# Designing a Nanobody Against a Coriobacteriales Serine/Threonine Kinase

The target is a serine/threonine protein kinase from Coriobacteriales, possibly a single domain of it.

Target sequence: MPSTSIVKLSVPAEARFARAVRMTASNLAVCCDMSVDDVEDVRMAAEEGFVYACATRPATCDIVFGLAPDGMTADFSLGDEDPDEATDPSGEPQPIDLVEVLLGAVCDDFSISEDGRTLHLSKRMDVKNA

Starting nanobody: QVQLVESGGGLVQAGGSLRLSCAASGRTFSIDNVGWFRQAPGKEREIVGAIYLSTGRAYYADSVRGRVTISRDYAQNTVYLQMNSLKPEDTAVYYCAAGDFSILAFYYFPPEIEYWGQGTQVTVSS

A model of the two together, with the target as the first chain:
């Protein structure tokens, strides 16, 4: 069975609340018996995902964590703004490229839903029964 | 309060190297990340790279990737930006910035970053 436990968090979409988000995510990763390195990856992913969500400018960020024996997911509600549109034609890297680098380094998968309203992050844990 | 002071700027020939320092003082335990920014005349301020102080992981803008390294010295509360293979287009005022939130916040919310240094000039001659 995929995720068997759901934890919901709703915070104002302001970067100063990132600490509450990362602390919640890391504590939930501990509840999933993740390794120290995986807990740190979840913490970083949740914080960066939340800041991206804030950049899309929703009024609140509703976050749904899925806790399963084989890993953890997080879904962030997004606003209507594209924070990366038409920024700099000079060849400077766009922030979206950094999002892919940062999230790809700490998540197994991330995606934005087809309707643009949800950022999905996932982190698998090692289920080798070690 | 945290104070940040950049140093190490100057004039260097193209192809040369330069190391910038960002010395932090005050309540330094309250910052999680340090970012390096630069602003060339007439251009918007742009990120050069950033480092998580807790892990030492650093991230770099594509325009400088492979030519810069960000590192930290816990004992001196200092972050460094080592720049190699410098080009005239690297000419800018370089700033360090620090805060209690994610590296993406340096990109999306620079005005909300709590602490900024005064800047140090880097000039690369051809």
């Amino acid at each position: 069975m995929p995720s068997t436990s759901i934890v919901k968090l709703s915070v104002p979409a302001e970067a100063r609340f990132a600490r509450a988000v990362r602390m919640t995510a890391s504590n939930l990763a501990v509840c999933c018996d993740m390794s120290v390195d995986d807990v740190e990856d979840v913490r970083m992913a949740a914080e960066e995902g939340f800041v991206y969500a804030c950049a899309t400018r929703p009024a609140t960020c509703d976050i749904v964590f899925g806790l399963a024996p084989d890993g953890m997911t997080a879904d962030f509600s997004l606003g209507d703004e594209d924070p990366d549109e038409a920024t700099d034609p000079s060849g400077e890297p766009q922030p979206i490229d950094l999002v892919e680098v940062l999230l790809g380094a700490v998540c197994d998968d991330f995606s934005i839903s087809e309707d643009g309203r949800t950022l999905h992050l996932s982190k698998r844990m090692d289920v080798k029964n070690a | 309060q945290v104070q940040l002071v950049e140093s190490g700027g100057g004039l260097v020939q193209a192809g040369g190297s330069l190391r910038l320092s960002c010395a932090a003082s005050g309540r330094t335990f309250s910052i999680d990340n340090v970012g390096w920014f630069r602003q060339a005349p007439g251009k918007e301020r742009e990120i050069v790279g950033a480092i998580y102080l807790s892990t030492g992981r650093a991230y770099y803008a594509d325009s400088v990737r492979g030519r810069v390294t960000i590192s930290r010295d816990y004992a001196q509360n200092t972050v460094y930006l080592q720049m190699n293979s410098l080009k005239p287009e690297d000419t800018a005022v370089y700033y360090c910035a620090a805060g209690d939130f994610s590296i993406l916040a340096f990109y999306y919310f620079p005005p909300e970053i709590e602490y900024w240094g005064q800047g140090t000039q880097v000039t690369v001659s051809s």

Every structure and every binding outcome below was computed from modeled complexes of nanobody and target; nothing was measured in a lab. Residues are numbered sequentially along each chain as shown.

## 1. D100E and Y108H

Both mutations fell in CDR3 of the starting design, the first template. The binder's Asp100 formed a salt bridge with the target's Arg19. Its Tyr108 packed against the target's Tyr52, Ala55, Pro83, Asp84 and Pro95, and hydrogen-bonded to Asp84.

With D100E and Y108H in place, the target was predicted to be engaged worse than by the template, which was kept. Glu100 held Arg19 and added a salt bridge to Arg22, but His108 packed only on Ala55. The contacts lost at 108 may explain the drop, though the two mutations were not separated.

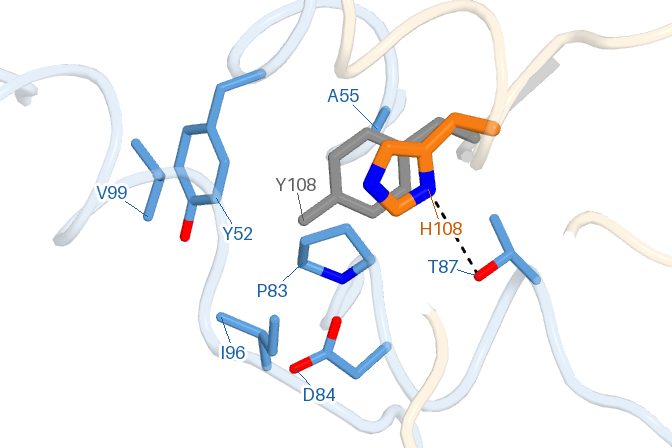
Close-up of Y108H, with the target's Tyr52, Ala55, Pro83, Asp84, Thr87, Ile96 and Val99; the old side chain is gray, the new one orange and the target's residues blue. The close-ups each come from a single predicted structure, whose polar contacts are dashed; the discussion ignores those that don't recur across predictions.

## 2. R57W and L104A

In CDR2, the binder's Arg57 formed a salt bridge with the target's Asp41. In CDR3, Leu104 packed on Glu48, Leu98, Val99 and Leu102, while its backbone hydrogen-bonded to Glu48.

Under R57W and L104A, predicted affinity for the target held steady, and the template stayed as it was. Trp57 gave up the salt bridge but packed on Val101, Leu102 and Ala105. Ala104 kept the backbone hydrogen bond and packed only on Val51. Nonpolar contact gained at 57 may have offset what the smaller side chain lost at 104.

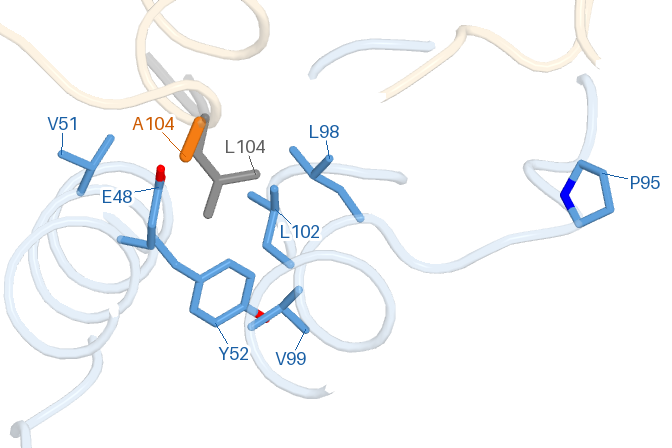
Close-up of L104A, with the target's Glu48, Val51, Tyr52, Pro95, Leu98, Val99 and Leu102.

## 3. I103L

Ile103, in CDR3, packed on the target's Leu102, and its backbone hydrogen-bonded to Glu48.

I103L, when placed in the template, was predicted to leave binding to the target where it was, so the template did not change. Leu103 kept both contacts, although the binder's Tyr108 no longer packed on Asp84 or Pro95. Isoleucine and leucine are similar in size and equally greasy, which probably explains the even result.

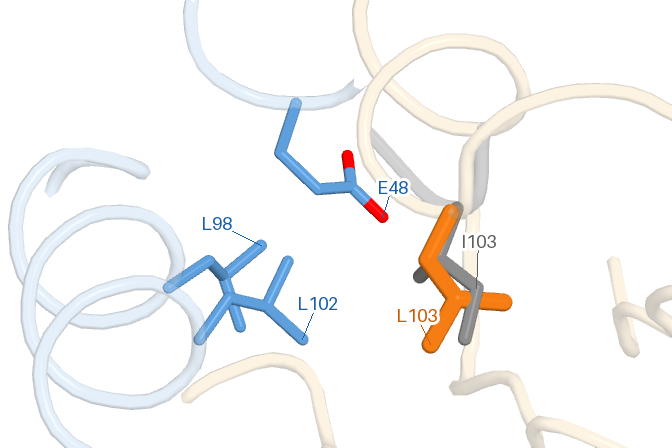
Close-up of I103L, with the target's Glu48, Leu98 and Leu102.

## 4. S54N and I103H

Ser54, in CDR2, only grazed the target's Glu40 and Arg43. Ile103 was still packed on Leu102, with its backbone hydrogen-bonded to Glu48.

The affinity of the S54N and I103H variant was estimated to be close to that of the template, which was retained. Asn54 grazed the same two residues, and His103 reproduced both of isoleucine's contacts. That continuity fits the unchanged prediction.

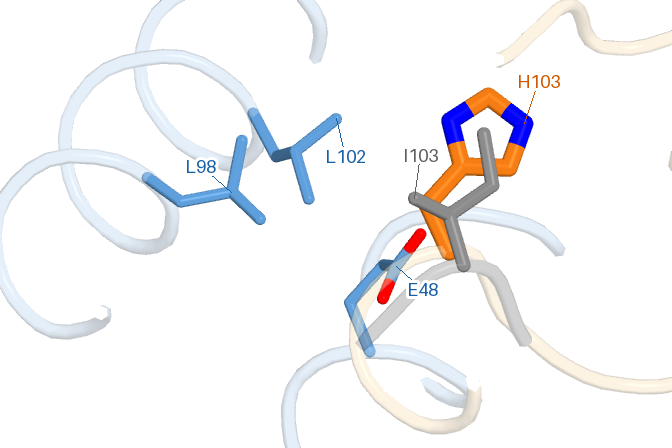
Close-up of I103H, from the design that also carried S54N, with the target's Glu48, Leu98 and Leu102.

## 5. I103H

This design carried the histidine alone, with Ser54 left in place. The residue being replaced was the same Ile103, set against Leu102 and Glu48.

With I103H in place, the target was predicted to be engaged worse than by the template, which again stood. The model did not settle on a reliable pose, so no new contacts can be read. Histidine is more polar than isoleucine and may suit Leu102 less well, but the previous design makes that uncertain. Asn54 may have helped there, or the predictions may simply be noisy.

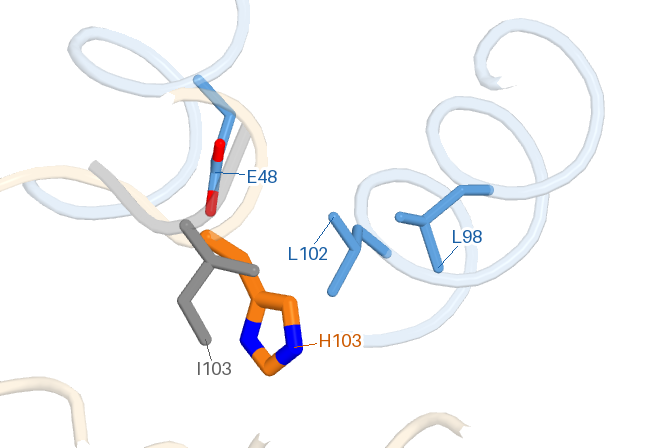
Close-up of I103H as a single mutation, with the target's Glu48, Leu98 and Leu102.

## 6. E112Q

Glu112, near the end of CDR3, made only slight contact with the target's Ala15.

Under E112Q, predicted affinity for the target held steady, and the template was unchanged. Gln112 touched Ala15 just as lightly. The mutation removed a negative charge, but that charge had no partner on the target, so little was probably at stake.

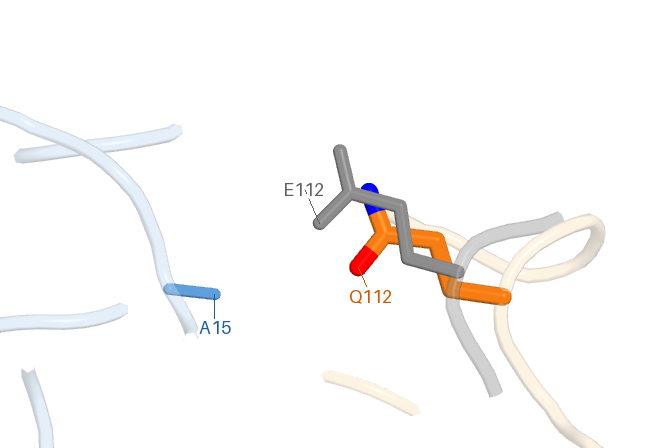
Close-up of E112Q, with the target's Ala15.

## 7. F101I

Phe101, in CDR3, lay at the edge of the contact, brushing the target's Ala15, Arg22 and Glu47.

F101I, when placed in the template, was predicted to shift binding to the target favorably, and by a large margin. It became the new template. Ile101 touched only Glu47, and lightly. Nearby, Ser102 stopped packing on Val51, and Tyr107 and Tyr108 both left Pro95. The contacts therefore do not explain the gain.

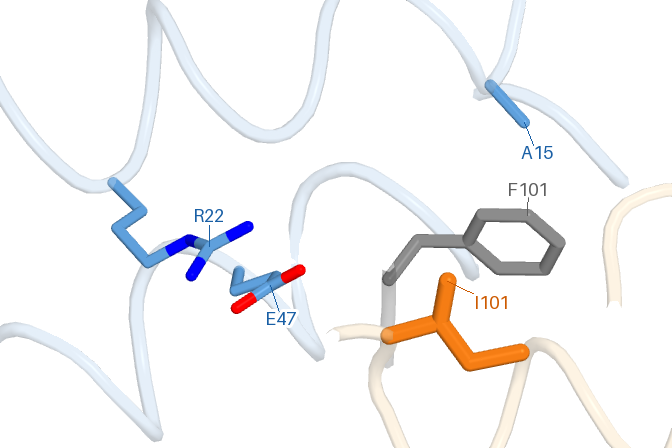
Close-up of F101I, with the target's Ala15, Arg22 and Glu47.

## 8. D32Y and E112L

In the new template, the binder's Asp32, in CDR1, formed salt bridges with the target's Arg22 and Arg43. Glu112 now packed on Ala15.

The D32Y and E112L variant's affinity was estimated to be higher than that of the template, and it took over that role. Tyr32 made no steady contact with the target, so the salt bridges were gone. Leu112 still packed on Ala15, and the binder's Leu104 added contact with Tyr52. A nonpolar side chain beside Ala15 is a plausible source of the gain, but the pair was tested only together.

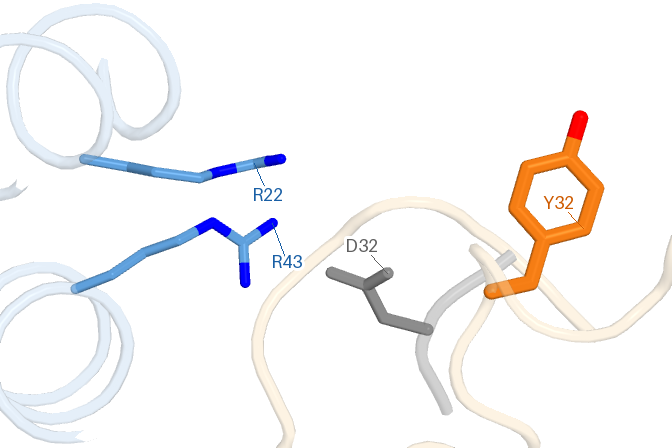
Close-up of D32Y, with the target's Arg22 and Arg43.

## 9. Y52I and Y108R

The binder's Tyr52, in CDR2, packed on the target's Met44 and Leu102 and hydrogen-bonded to Glu48. Tyr108 packed on Ala55, Pro83 and Asp84, with a hydrogen bond to Asp84.

With Y52I and Y108R in place, the target was predicted to be engaged far worse than by the template, which was kept. The whole pose shifted. Ile52 merely grazed Met44, and Arg108 was left with a hydrogen bond to the backbone of Pro83. Isoleucine's side chain cannot hydrogen-bond to Glu48, which may be part of the loss.

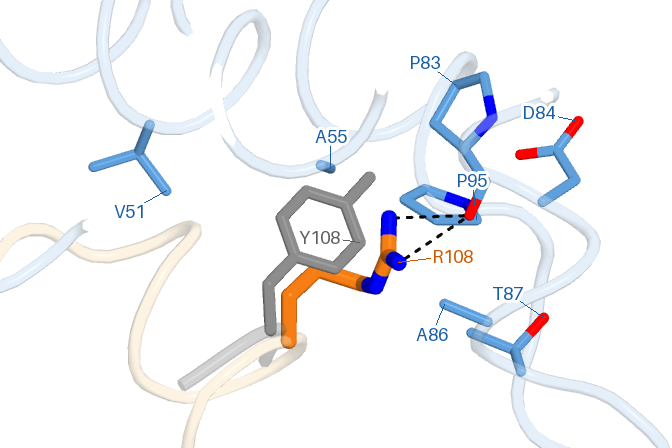
Close-up of Y108R, with the target's Val51, Ala55, Pro83, Asp84, Ala86, Thr87 and Pro95.

## 10. Y52R, S102G and Y107F

Tyr52 held the contacts just described. In CDR3, Ser102 packed on the target's Glu47 and Glu48 and hydrogen-bonded to Glu48, while Tyr107 packed on Leu98.

Under Y52R, S102G and Y107F, predicted affinity for the target went up, and this design became the template. Arg52 stayed on Met44 and formed a salt bridge with Glu48. Gly102 made a backbone hydrogen bond to Glu47, and Phe107 remained on Leu98. Arginine's positive charge suits Glu48, but no single mutation can be given the credit.

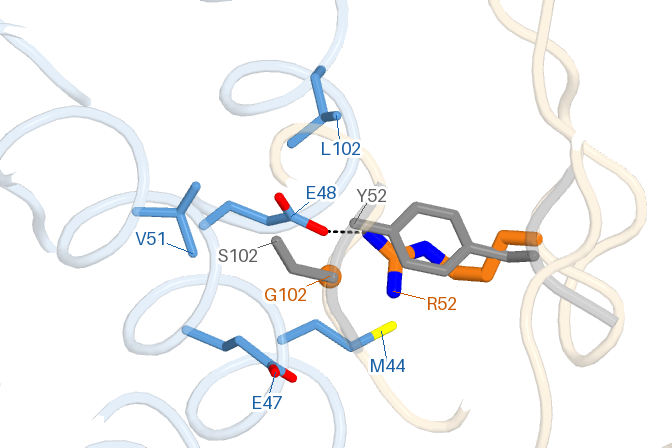
Close-up of Y52R and S102G, with the target's Met44, Glu47, Glu48, Val51 and Leu102.

## 11. S54Y, D100S and L104H

Ser54 lightly touched the target's Met44. Asp100 formed salt bridges with Arg19 and Arg22, plus a backbone hydrogen bond to Arg22. Leu104 packed on Glu48, Val51, Tyr52, Leu98, Val99 and Leu102, with its backbone bonded to Glu48.

S54Y, D100S and L104H, when placed in the template, were predicted to shift binding to the target very unfavorably, and the template remained. No trustworthy pose emerged, so the new contacts are unknown. Serine cannot replace aspartate's charge opposite two arginines, which is one likely cause among three mutations.

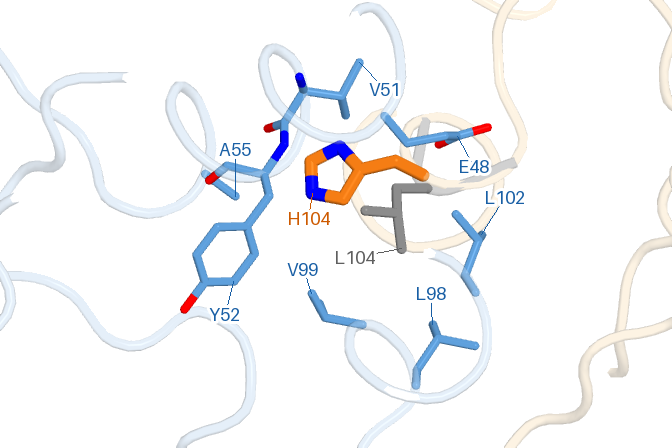
L104H laid onto the earlier design's pose, with the target's Glu48, Val51, Tyr52, Ala55, Leu98, Val99 and Leu102.

## 12. S54G, G102D and L112V

Ser54 was again a light contact with Met44. Gly102 made its backbone hydrogen bond to the target's Glu47, and Leu112 packed on Ala15 and Arg16.

The S54G, G102D and L112V variant's affinity was estimated to be far lower than that of the template, which was retained. Here too the model gave no dependable pose. Asp102 would put a negative charge near Glu47 and Glu48, a probable source of repulsion, though the three mutations were not tested apart.

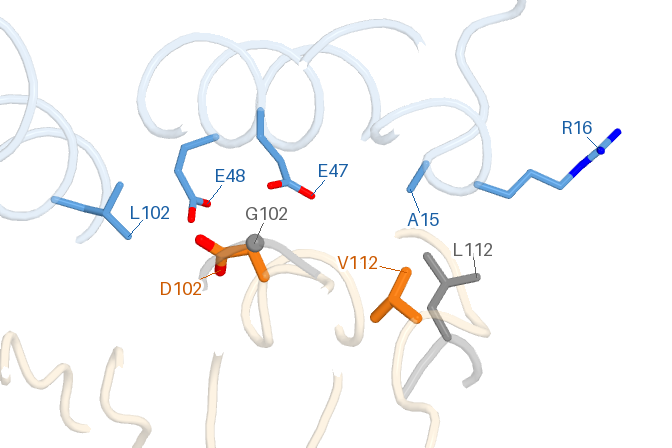
G102D and L112V laid onto the earlier design's pose, with the target's Ala15, Arg16, Glu47, Glu48 and Leu102.

## 13. Y59F, G102A and F109L

Tyr59, in CDR2, packed on the target's Leu98, Val101 and Leu102. Gly102 was bonded to Glu47 through its backbone. Phe109, in CDR3, packed on Ala15, Val51, Cys54 and Ala55.

With Y59F, G102A and F109L in place, the target was predicted to be engaged worse than by the template, which stayed. Phe59 kept all of tyrosine's contacts. Ala102 packed on Glu47, Glu48 and Val51 but lost the backbone hydrogen bond, and Leu109 only skimmed Ala15 and Val51. Leucine's smaller, non-aromatic side chain may fill the space at 109 less well.

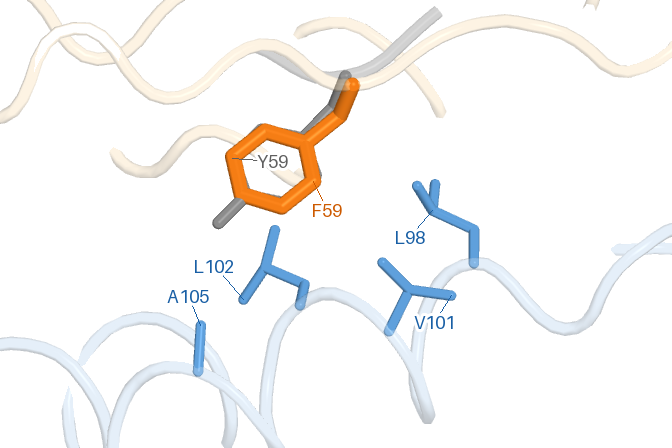
Close-up of Y59F, with the target's Leu98, Val101, Leu102 and Ala105.

## 14. F107M

Phe107 packed on the target's Leu98.

Under F107M, predicted affinity for the target went down, and the template was unchanged. Met107 stayed on Leu98, but around it Leu104 lost its contact with Leu98 and Leu112 its contact with Arg16. Methionine is greasy but not aromatic, and it may support its neighbors less well.

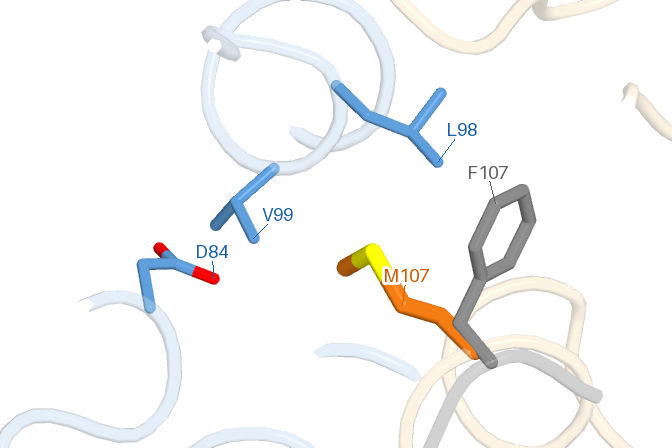
Close-up of F107M, with the target's Asp84, Leu98 and Val99.

## 15. R52K and Y108H

Arg52 packed on the target's Met44 and formed its salt bridge with Glu48. Tyr108 packed on Ala55 and Pro83 and hydrogen-bonded to Asp84.

R52K and Y108H, when placed in the template, were predicted to shift binding to the target very unfavorably, so the template held. The pose moved. Lys52 kept Met44 but lost the salt bridge and sat near Arg43, a like charge. His108 only brushed Pro83, Asp84 and Thr87. Losing anchors at both positions probably contributed.

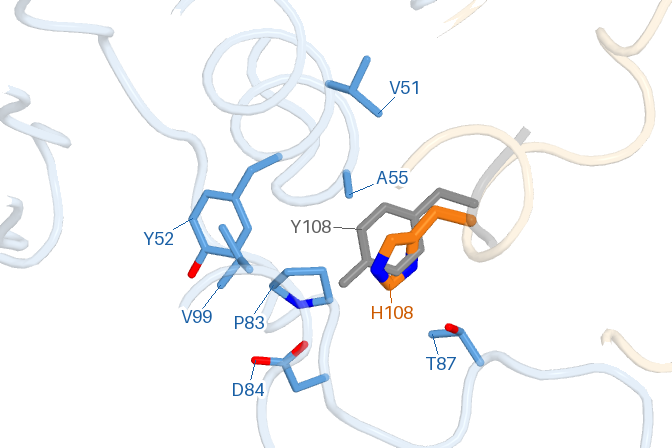
Close-up of Y108H, from the design that also carried R52K, with the target's Val51, Tyr52, Ala55, Pro83, Asp84, Thr87 and Val99.

## The best design

The best design overall was the one with Y52R, S102G and Y107F added to F101I, D32Y and E112L. Its binding was predicted to be far better than the starting nanobody's.

Final sequence: QVQLVESGGGLVQAGGSLRLSCAASGRTFSIYNVGWFRQAPGKEREIVGAIRLSTGRAYYADSVRGRVTISRDYAQNTVYLQMNSLKPEDTAVYYCAAGDIGILAFFYFPPLIEYWGQGTQVTVSS

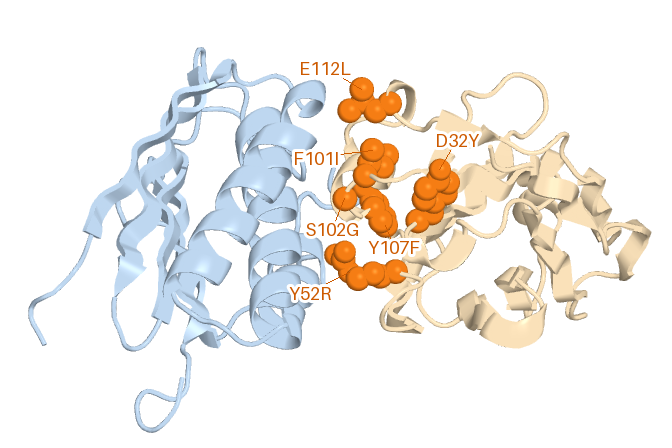
The whole final complex, with the target in pale blue, the binder in pale orange and the side chains that differ from the start as orange spheres.

## What this target wants from a binder

The predictions favor a CDR3 that lays nonpolar side chains along the target's helices, with charges at a few defined points. Position 104 favors leucine; alanine was tolerated alongside R57W, while histidine appeared only in a design that failed badly. Position 103 takes isoleucine or leucine, with histidine doubtful. Phenylalanine suits 109 and 107, where methionine alone was worse. At 101, isoleucine clearly beat phenylalanine, for reasons the contacts do not show. Leucine at 112 looks favorable beside Ala15.

For charge, the predictions favor aspartate at 100, facing Arg19 and Arg22, and arginine at 52, facing Glu48. Lysine and isoleucine at 52 appeared only in losing pairs. Tyrosine at 108 reaches Ala55, Pro83 and Asp84, and every design that replaced it was predicted to be worse, though always with a second mutation. Glycine at 102 sits well by Glu47; a negative charge there is best avoided.